The feature that gives this site its character is a single glutamate, sitting where a helix of the target gives way to a loop. Around it the surface is mostly small and greasy, with a few polar side chains at the edges. A binder here has to settle hydrophobic side chains against the helices and still live beside a negative charge.

The target is a DUF59 domain-containing protein from Burkholderiaceae, possibly one domain of a longer chain. The binder is a nanobody of 116 residues. No one has measured binding for the designs described here; every structure and every effect is computed.

Target sequence: MSVSTEQVQQALKGVKDPNTQIDFVSSKSVRNLKVNEGDISLDIVLGYPAKSQIDLIRQLVVSTIRELPGVKNVSVAITTDIVAHAVQRGVKLLDFELTKSI

Starting nanobody: QVQLVESGGGLVQPGGRLRLSCAASGFTSSFILMQWYRQSPGTERELVAAILSKDGLTDYGDSVKGRFTISRDNAKTTVYLEMNSLKPEDTATYYCSAYGRFKMYWGRGTQVTVSS

Predicted complex (target, then binder):
């Protein structure tokens, strides 16, 4: 039986990032999830400046997905994007930094 | 059915060392991730250390890096925390946690007090 996108999303909802204690779905970290007959690829976007954590997080996500029946290949790319909501408010983040520094 | 039981906590002087253990019972499959967290009164629970059971990759909280070491036994049902160079700010309840089969499990905690 082929694994579904919904099964992968539900599995990832059950695993919390050790560093934030928020699951990767609720934190909106899961991006570009693709599921094709047991071949799974996704991005994980972290909201903190991860360096040494990247390998652990990648393997945590891979191992979680592999507990699902019907999984063949899993590809996970990890990137960081610290604050996206500040960009939505124009240059507010930059302006905030200059203002609060004064 | 699943129980995580911490042991090895206690009172120690600054600069001292302790070794915590966490034993799993009621669940014989391997966990994916085993962890230590800690919490002081009035604070939020924070990561101390994490280890992947399969390949042994680790992660540490910034405040304990270089002083604490997480490890596990060959059966991957017991996790250890070796704490060296203990400081008063390490005083907390230390909780064992494990993740597997899409569930997170927690122990009841063990108290560590570092007092000068």
């Amino acid at each position: 039986m082929s694994v579904s996108t919904e099964q992968v999303q539900q599995a990832l909802k059950g695993v919390k990032d050790p560093n934030t204690q928020i699951d990767f779905v609720s934190s909106k970290s899961v991006r570009n999830l693709k599921v094709n007959e047991g071949d799974i690829s996704l991005d994980i976007v972290l909201g903190y400046p991860a360096k040494s954590q990247i390998d652990l997080i990648r393997q945590l996500v891979v191992s979680t997905i592999r507990e699902l029946p019907g999984v063949k290949n899993v590809s996970v790319a990890i990137t960081t994007d610290i604050v996206a909501h500040a960009v939505q408010r124009g240059v507010k983040l930059l302006d905030f930094e200059l203002t609060k520094s004064i | 059915q699943v129980q995580l039981v911490e042991s090895g906590g206690g009172l120690v002087q600054p600069g001292g060392r302790l070794r915590l253990s966490c034993a799993a019972s009621g669940f014989t499959s391997s966990f994916i991730l085993m962890q230590w967290y800690r919490q002081s009164p009035g604070t939020e629970r924070e990561l101390v250390a994490a280890i992947l059971s399969k390949d042994g990759l680790t992660d540490y909280g910034d405040s304990v890096k270089g002083r604490f070491t997480i490890s596990r036994d060959n059966a991957k049902t017991t996790v250890y925390l070796e704490m060296n160079s203990l400081k008063p700010e390490d005083t907390a309840t230390y909780y064992c946690s494990a993740y597997g089969r899409f569930k997170m499990y927690w122990g009841r905690g063990t108290q560590v007090t570092v007092s000068s």

Residues are counted sequentially along each chain, not by an antibody numbering scheme. The glutamate is the target's Glu67. In the starting model, Ile32 of the binder's CDR1 packs against it, the backbone of Arg101 in CDR3 hydrogen-bonds to it, and Phe102 covers it along with the target's Ala11, Thr64 and Leu68. Tyr99, also in CDR3, lies over the target's Gly14, Val15, Leu60 and Thr64. Leu33 of CDR1 and Leu52 of CDR2 share the target's Leu56 and Leu60. At the polar edge, Leu57 and Asp59 of CDR2 meet the target's Asp55, Gln59, Asn19 and Gln53, while framework residues reach its Pro18 and Gln21. Each design below mutates the parent, the best design so far, and replaces it only if predicted to be better.

The first design changes arginine 101 to glycine, in CDR3. The mutation is expected to help, and the design becomes the parent. Arg101 touches the target only through its backbone, which hydrogen-bonds to the target's Glu67, and Gly101 keeps that bond. The long, charged side chain is therefore lost without losing a listed contact, but the contacts do not explain why its removal should be a gain.

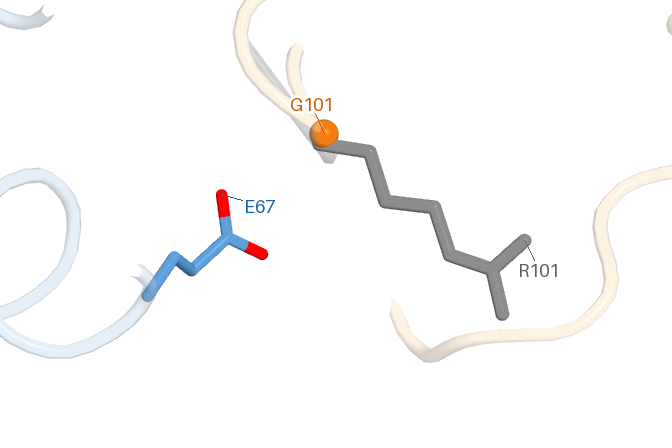
Arginine 101 to glycine beside the target's Glu67, with the old side chain in gray, the new residue in orange and the target in blue. Only one of the repeated predictions is pictured each time, with dashes for its possible hydrogen bonds; a bond that most other predictions lack is treated as absent in the text.

Two positions along the same loop, lysine 103 to arginine is tested. The predicted effect is neutral, and the parent stands. Neither Lys103 nor Arg103 makes a lasting contact with the target. Both carry a positive charge, so the swap probably changes little that the target can sense.

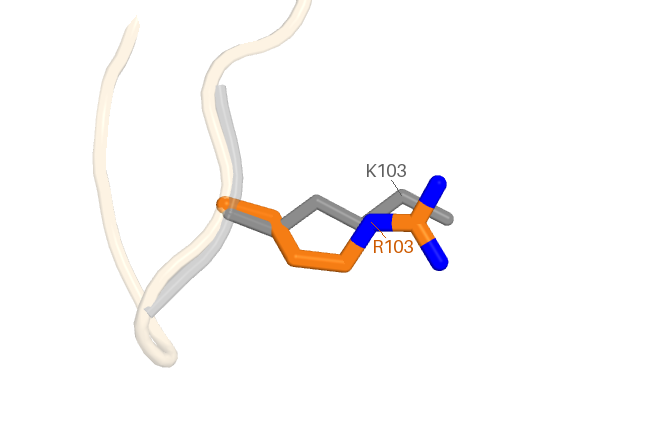
Lysine 103 to arginine, with no target residue close enough to be drawn.

The next design pairs alanine 50 to proline, in CDR2, with phenylalanine 102 to tyrosine, in CDR3. The modelled interface deteriorates badly, and the parent is kept. Ala50 only grazes the target's Leu56, whereas Pro50 packs against it. Tyr102 still covers the target's Ala11, Thr64 and Glu67 but loses Leu68, and the backbone of the binder's Arg45 gives up its hydrogen bond to the target's Gln21. Proline's rigidity may disturb the loop, though this pair cannot show which mutation does the damage.

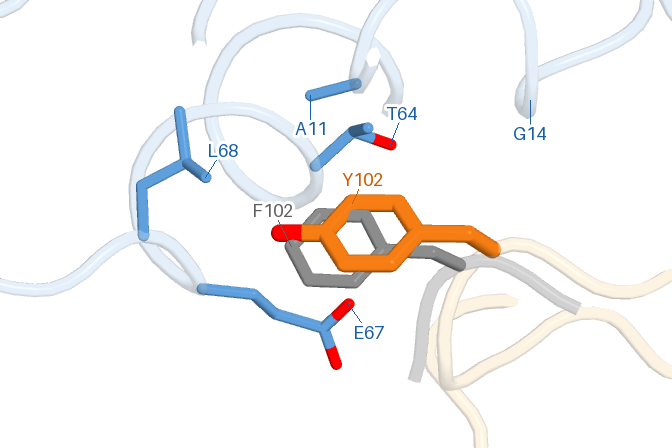
Phenylalanine 102 to tyrosine, near the target's Ala11, Gly14, Thr64, Glu67 and Leu68.

Methionine 104 to serine comes at the end of CDR3. The design is more likely to bind, by the model, and it becomes the new parent. Met104 has only a slight contact with the target's Lys16, and Ser104 has no steady one. Meanwhile the binder's Tyr99 gains a hydrogen bond to the target's Thr64. A small polar side chain may simply suit this exposed edge better than a greasy one; the contacts alone do not settle it.

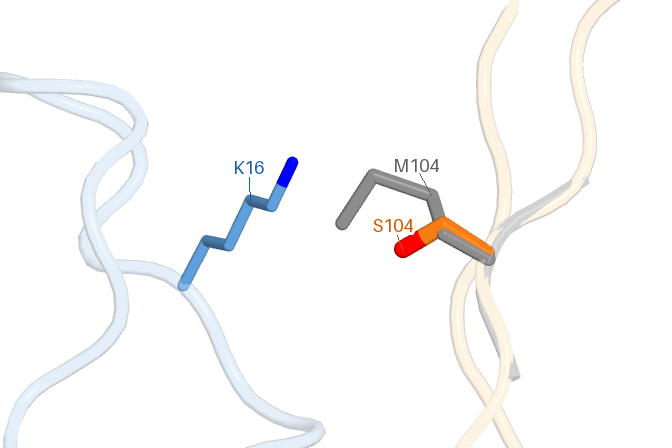
Methionine 104 to serine, near the target's Lys16.

In CDR2, leucine 52 to proline is combined with aspartate 59 to leucine. Together they are predicted to be severely damaging, and the parent remains. Leu52 packs on the target's Leu56, Gln59 and Leu60, but Pro52 merely brushes Gln59. Asp59 hydrogen-bonds to the target's Asn19 and packs on Gln53; Leu59 exchanges both for Leu56. The binder's Leu47 also loses the target's Pro18, and its Leu57 loses Gln59. The likely cost is hydrophobic cover at one position and polar pairing at the other, in shares that cannot be separated.

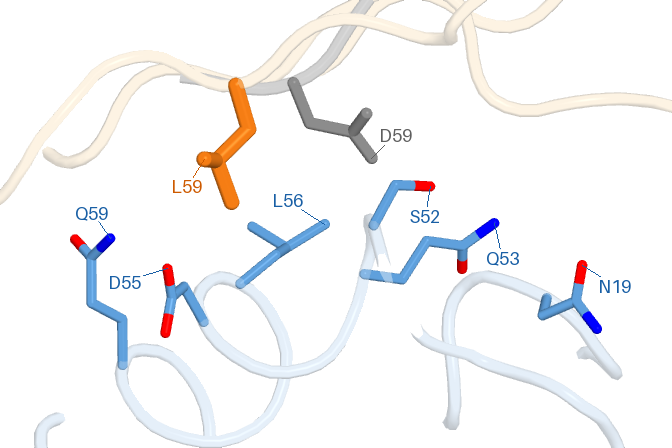
Aspartate 59 to leucine, near the target's Asn19, Ser52, Gln53, Asp55, Leu56 and Gln59.

Aspartate 55 to asparagine removes a negative charge from CDR2. The mutation is predicted to be tolerated, without benefit, and the parent does not change. The binder's Asp55 hardly meets the target's Gln59, while Asn55 hydrogen-bonds to it. Around it, the binder's Leu57 moves its packing from Gln59 to the target's Leu56, and Leu52 lets go of Leu60. The new polar contact is probably offset by the lost packing.

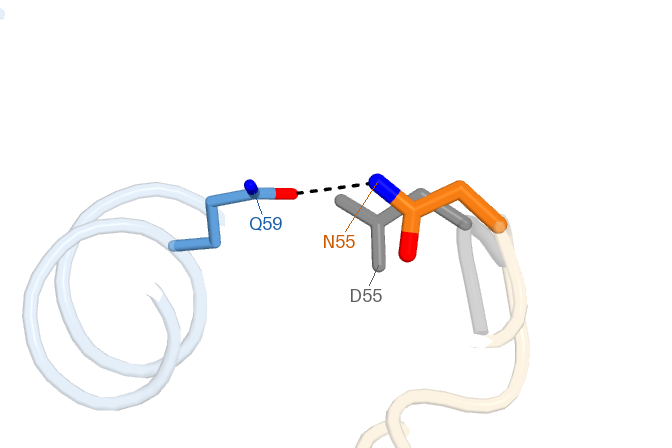
Aspartate 55 to asparagine, near the target's Gln59.

Serine 53 to valine puts a greasy side chain in the middle of CDR2. By the model it is neither more nor less likely to bind, so the parent stays. Neither Ser53 nor Val53 has a steady partner on the target. Elsewhere, the binder's Lys65 gains a hydrogen bond to the target's Ser52 as Leu57 gives up packing on Gln59. A side chain with no partner probably has little influence here, whether polar or hydrophobic.

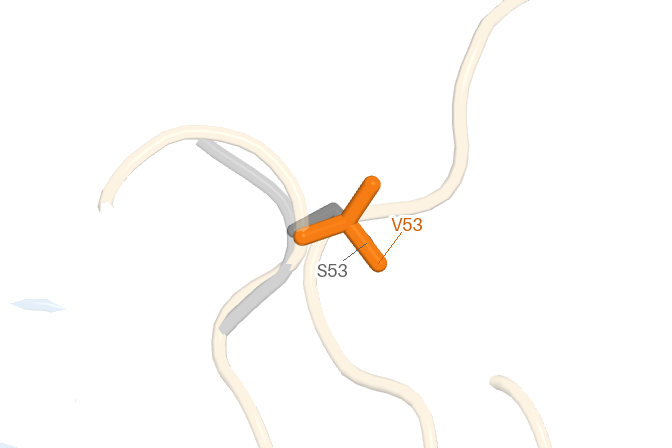
Serine 53 to valine, with no target residue close enough to be drawn.

Next door, lysine 54 to serine shortens a charged side chain. The predicted effect is negligible, and the parent is retained. Lys54 makes no steady contact; Ser54 comes just within reach of the target's Gln59, while the binder's Leu57 stops packing on that same residue. The positive charge at this position seems to contribute little, which fits its lack of a partner.

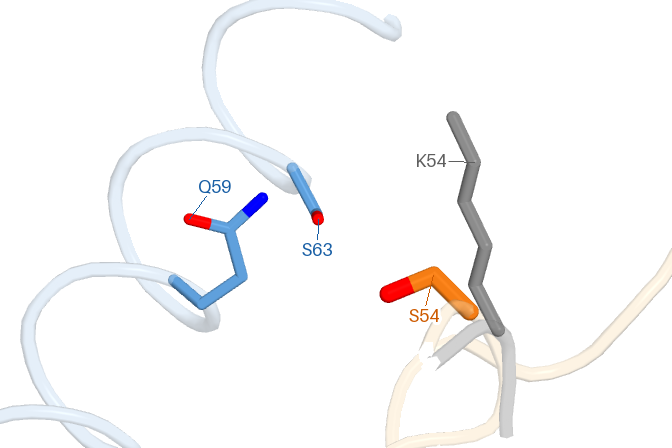
Lysine 54 to serine, near the target's Gln59 and Ser63.

Another pair joins isoleucine 32 to valine, in CDR1, with tyrosine 99 to phenylalanine, in CDR3. The modelled interface holds level, and the parent is unchanged. Ile32 packs on the target's Ser63 and Glu67; the shorter Val32 keeps only Glu67. Phe99 stays on the target's Gly14, Val15 and Thr64 but loses Leu60 and the hydrogen bond to Thr64. Both replacements keep the hydrophobic character of the originals, which may be why the losses are absorbed.

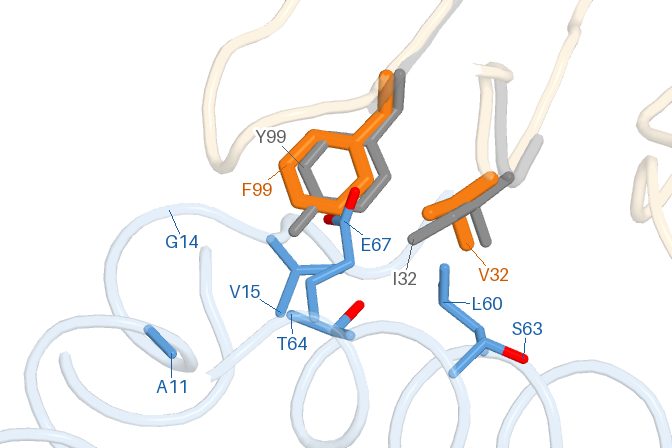
Isoleucine 32 to valine and tyrosine 99 to phenylalanine, near the target's Ala11, Gly14, Val15, Leu60, Ser63, Thr64 and Glu67.

The following design carries isoleucine 32 to leucine together with glycine 100 to leucine, in CDR3. It is far less likely to bind, by the model, and the parent is kept. In the parent, Ile32 packs on the target's Ser63 and Glu67, and Gly100 lies lightly against Glu67. With both leucines present, the model finds no placement it can trust, so there are no new contacts to read. Bulk in place of glycine is a plausible cause, but the two mutations are not separated.

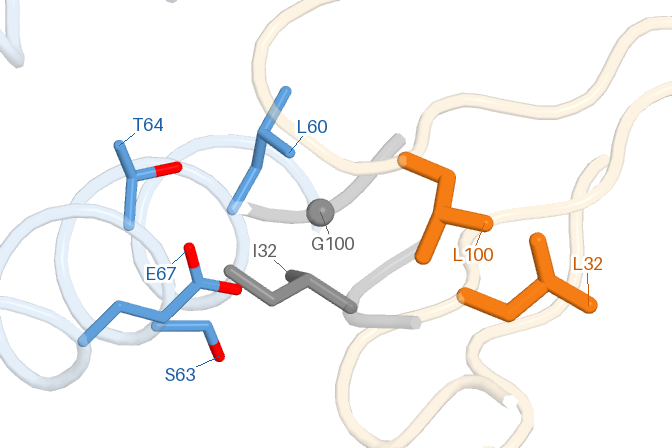
Isoleucine 32 to leucine and glycine 100 to leucine, near the target's Leu60, Ser63, Thr64 and Glu67.

Isoleucine 32 to phenylalanine is then tried alongside leucine 57 to isoleucine. The pair is expected to hurt substantially, and the parent stands. Yet the mutated residues touch more of the target: Phe32 adds Leu60 and Thr64 to Ser63 and Glu67, and Ile57 adds Leu56 to Asp55 and Gln59. The binder's Asp59 and Lys65 also gain contacts, with the target's Leu56 and Ser52. Against this, Leu52 and Tyr99 lose the target's Leu60, and Tyr99 loses its hydrogen bond to Thr64. The larger ring may crowd its neighbors, though the pair leaves the blame open.

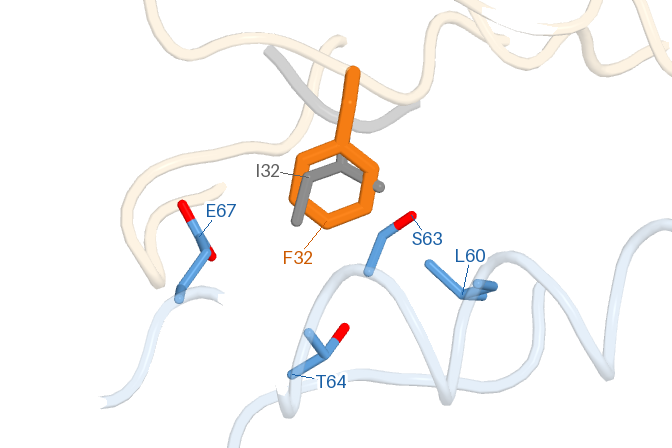
Isoleucine 32 to phenylalanine, near the target's Leu60, Ser63, Thr64 and Glu67.

Aspartate 55 to asparagine returns, now accompanied by threonine 58 to alanine. The modelled interface improves, and this design becomes the parent. Asn55 hydrogen-bonds to the target's Gln59, while Ala58, like Thr58, only skims Leu56. The binder's Asp59 now hydrogen-bonds to and packs on the target's Ser52, and Leu57 trades Gln59 for Leu56. Leu52 loses both Leu56 and Leu60. Since asparagine alone left the same parent level, the gain appears to need the alanine, by itself or with the asparagine; the contacts do not say which.

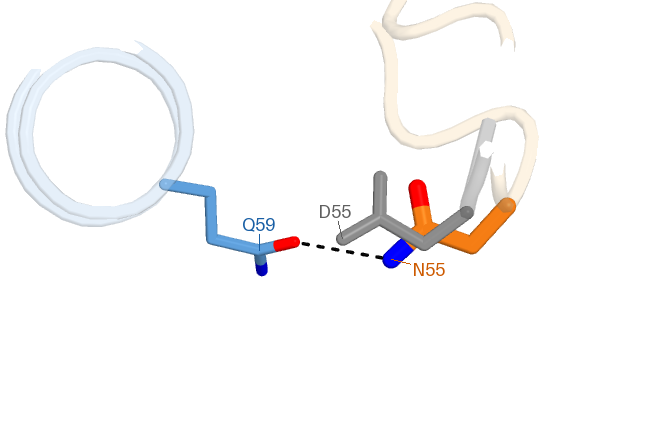
Aspartate 55 to asparagine, near the target's Gln59.

At the center of the CDR3 contact, tyrosine 99 to leucine replaces a ring with a branched chain. This mutation is predicted to be highly damaging, and the parent remains. Tyr99 packs on the target's Gly14, Val15, Leu60 and Thr64 and hydrogen-bonds to Thr64. With Leu99 the model no longer places the binder reliably. Leucine is hydrophobic but lacks the broad, flat face of an aromatic ring, which is probably what this patch requires.

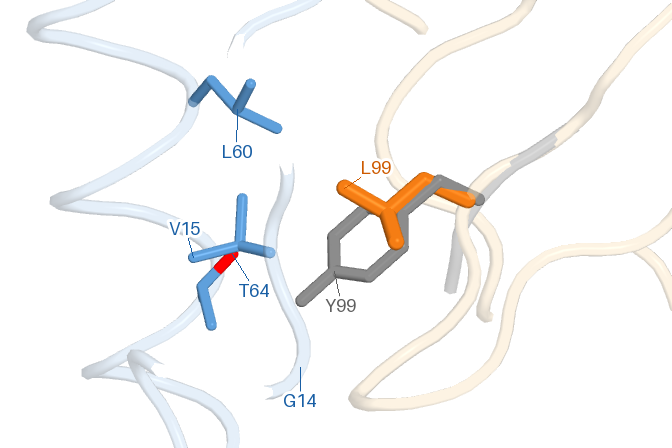
Tyrosine 99 to leucine, laid onto the earlier design's pose, near the target's Gly14, Val15, Leu60 and Thr64.

Phenylalanine 102 to tyrosine is now tested by itself. The predicted effect is flat, and the parent is kept. Tyr102 packs on the target's Ala11, Thr64 and Glu67, and in place of packing on Leu68 its side chain hydrogen-bonds to that residue's backbone. The binder's Tyr99 no longer packs on Thr64. The aromatic ring survives, which probably explains the tolerance. This result also shifts suspicion for the earlier failure toward proline 50, although the parent has changed since then.

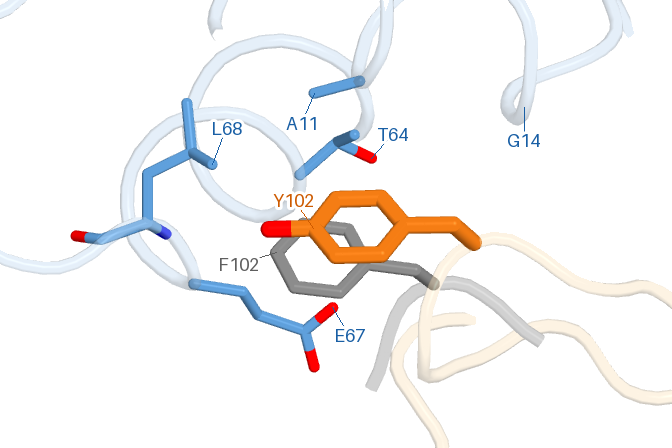
Phenylalanine 102 to tyrosine on the current parent, near the target's Ala11, Gly14, Thr64, Glu67 and Leu68.

Leucine 52 to isoleucine exchanges one greasy side chain for another of equal size. It is predicted to be tolerated, and the parent does not change. Leu52 now packs only on the target's Gln59, whereas Ile52 covers Leu56, Gln59 and Leu60. The binder's Ile32 also gains Leu60, and its Leu57 gains Gln59. Why so many added contacts bring no predicted advantage is not evident from the contacts themselves.

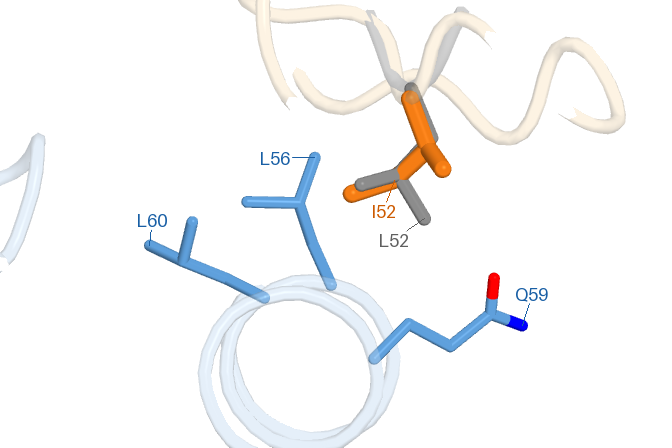
Leucine 52 to isoleucine, near the target's Leu56, Gln59 and Leu60.

Two CDR2 mutations follow together, alanine 50 to valine and leucine 57 to phenylalanine. The modelled interface worsens sharply, and the parent stands. Val50 packs on the target's Leu56, which Ala50 only grazes. Phe57 keeps Leu56 but drops Asp55. The binder's Leu52 gains Leu56 just as Leu33 loses it, and Asp59 stops packing on the target's Ser52. The added bulk may overcrowd the space around Leu56, but neither mutation can be singled out.

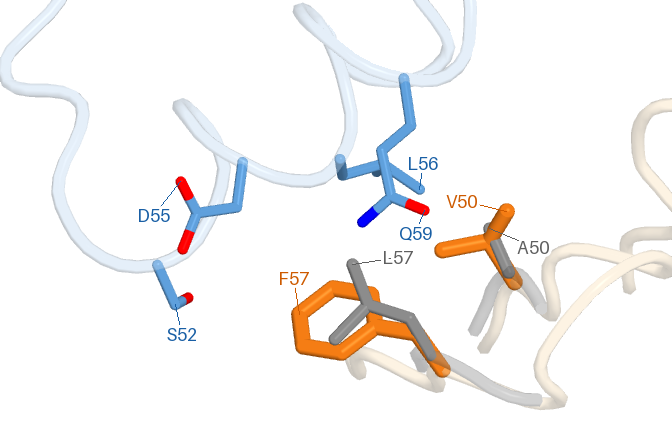
Alanine 50 to valine and leucine 57 to phenylalanine, near the target's Ser52, Asp55, Leu56 and Gln59.

Leucine 57 to valine moves the same position toward a smaller side chain. By the model it binds about as well as the parent, which is retained. Leu57 packs on the target's Asp55 and Leu56; Val57 touches these and Gln59 only weakly, while the binder's Leu52 picks up Leu56. Val57 remains hydrophobic, and its neighbor's new packing may make up for its shorter reach.

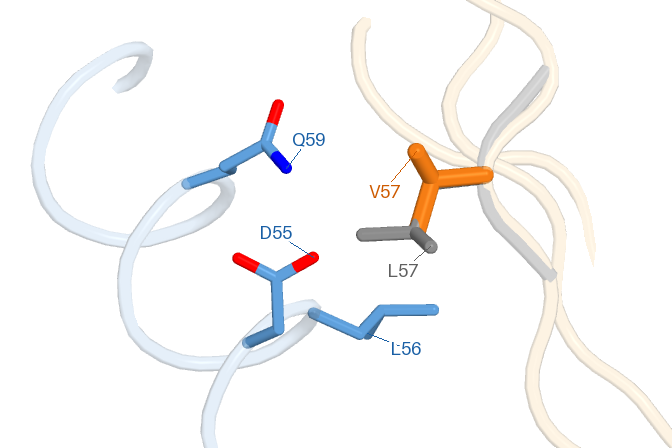
Leucine 57 to valine, near the target's Asp55, Leu56 and Gln59.

Glycine 101 to arginine restores the residue of the starting design. The change is predicted to be neutral, and the parent stays. The backbone hydrogen bond to the target's Glu67 persists, and the arginine side chain adds another to the backbone of Glu67. That extra bond brings no computed gain, for reasons the contacts do not reveal. Nor does the arginine undo the earlier improvement, so glycine's advantage may depend on the rest of the sequence.

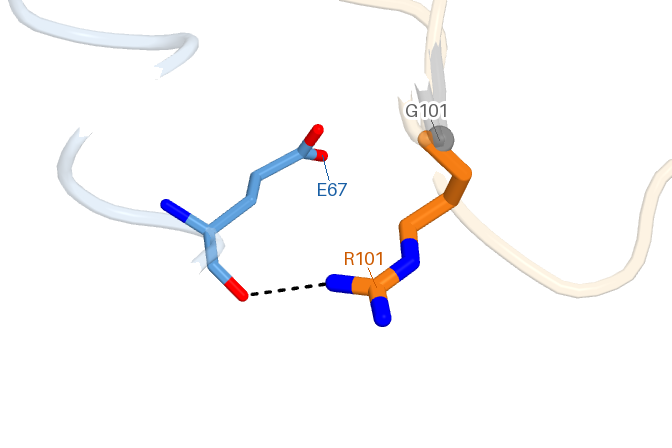
Glycine 101 to arginine, near the target's Glu67.

Tyrosine 99 to phenylalanine, on its own, removes one hydroxyl group. The predicted effect is nil, and the parent is unchanged. Phe99 loses the hydrogen bond to the target's Thr64 but packs on Gly14, Val15, Leu60 and Thr64 as Tyr99 does. The binder's Ile32 gains Thr64, and Leu52 gains Leu56 and Leu60. The ring, rather than the hydroxyl, probably carries this position.

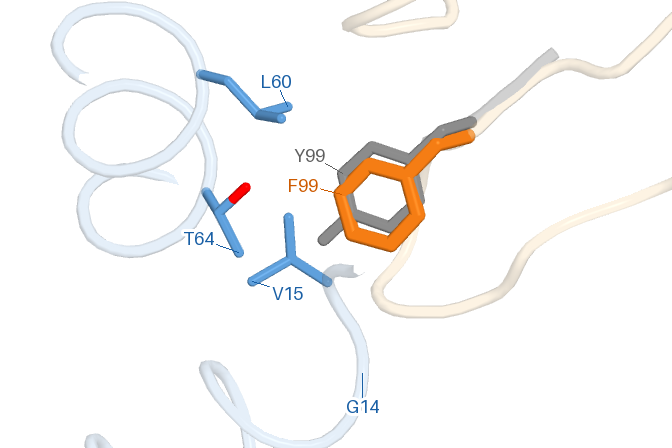
Tyrosine 99 to phenylalanine, near the target's Gly14, Val15, Leu60 and Thr64.

The best design overall is therefore the parent that combines glycine 101, serine 104, asparagine 55 and alanine 58. It is predicted to be far better than the starting nanobody, and the model is confident of its interface.

Final nanobody: QVQLVESGGGLVQPGGRLRLSCAASGFTSSFILMQWYRQSPGTERELVAAILSKNGLADYGDSVKGRFTISRDNAKTTVYLEMNSLKPEDTATYYCSAYGGFKSYWGRGTQVTVSS

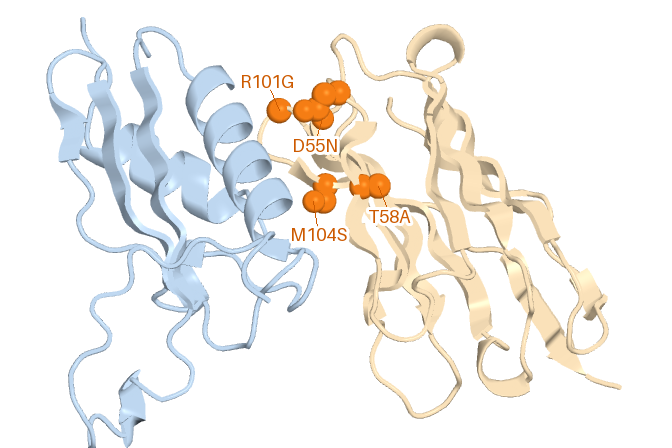
The whole final complex, with the target in pale blue, the binder in pale orange and the side chains that differ from the start as orange spheres.

What this target wants, as far as the predictions go, is a hydrophobic core with aromatic rings in CDR3 and a modest polar rim. Position 99 carries the clearest lesson: tyrosine and phenylalanine serve equally over the target's Gly14, Val15, Leu60 and Thr64, while leucine fails. Position 102 also accepts either ring. Position 32 favors a medium-sized greasy side chain beside Glu67; isoleucine works and valine is tolerated, while leucine and phenylalanine appear only in failed pairs and remain under suspicion.

In CDR2, position 52 accepts leucine or isoleucine, and position 57 accepts leucine or valine. Proline at 52 and phenylalanine at 57 are best avoided, with the caution that each was tested only with a partner. The same caution covers larger residues at 50, where alanine is the safe choice, and leucine at 100, where glycine is. Aspartate 59 is worth keeping for its polar contacts, since its replacement by leucine was part of a failure. Asparagine 55 can reach the target's Gln59, but its benefit is predicted only together with alanine 58.

At the rim, serine is favored over methionine at 104, while positions 53, 54 and 103 tolerate the changes tried. At 101, the backbone bond to Glu67 is the constant feature: glycine helped at first, yet arginine later cost nothing. More contacts did not reliably mean a better prediction, so the predictions favor keeping the rings and the compact hydrophobic residues in place before adding new reach.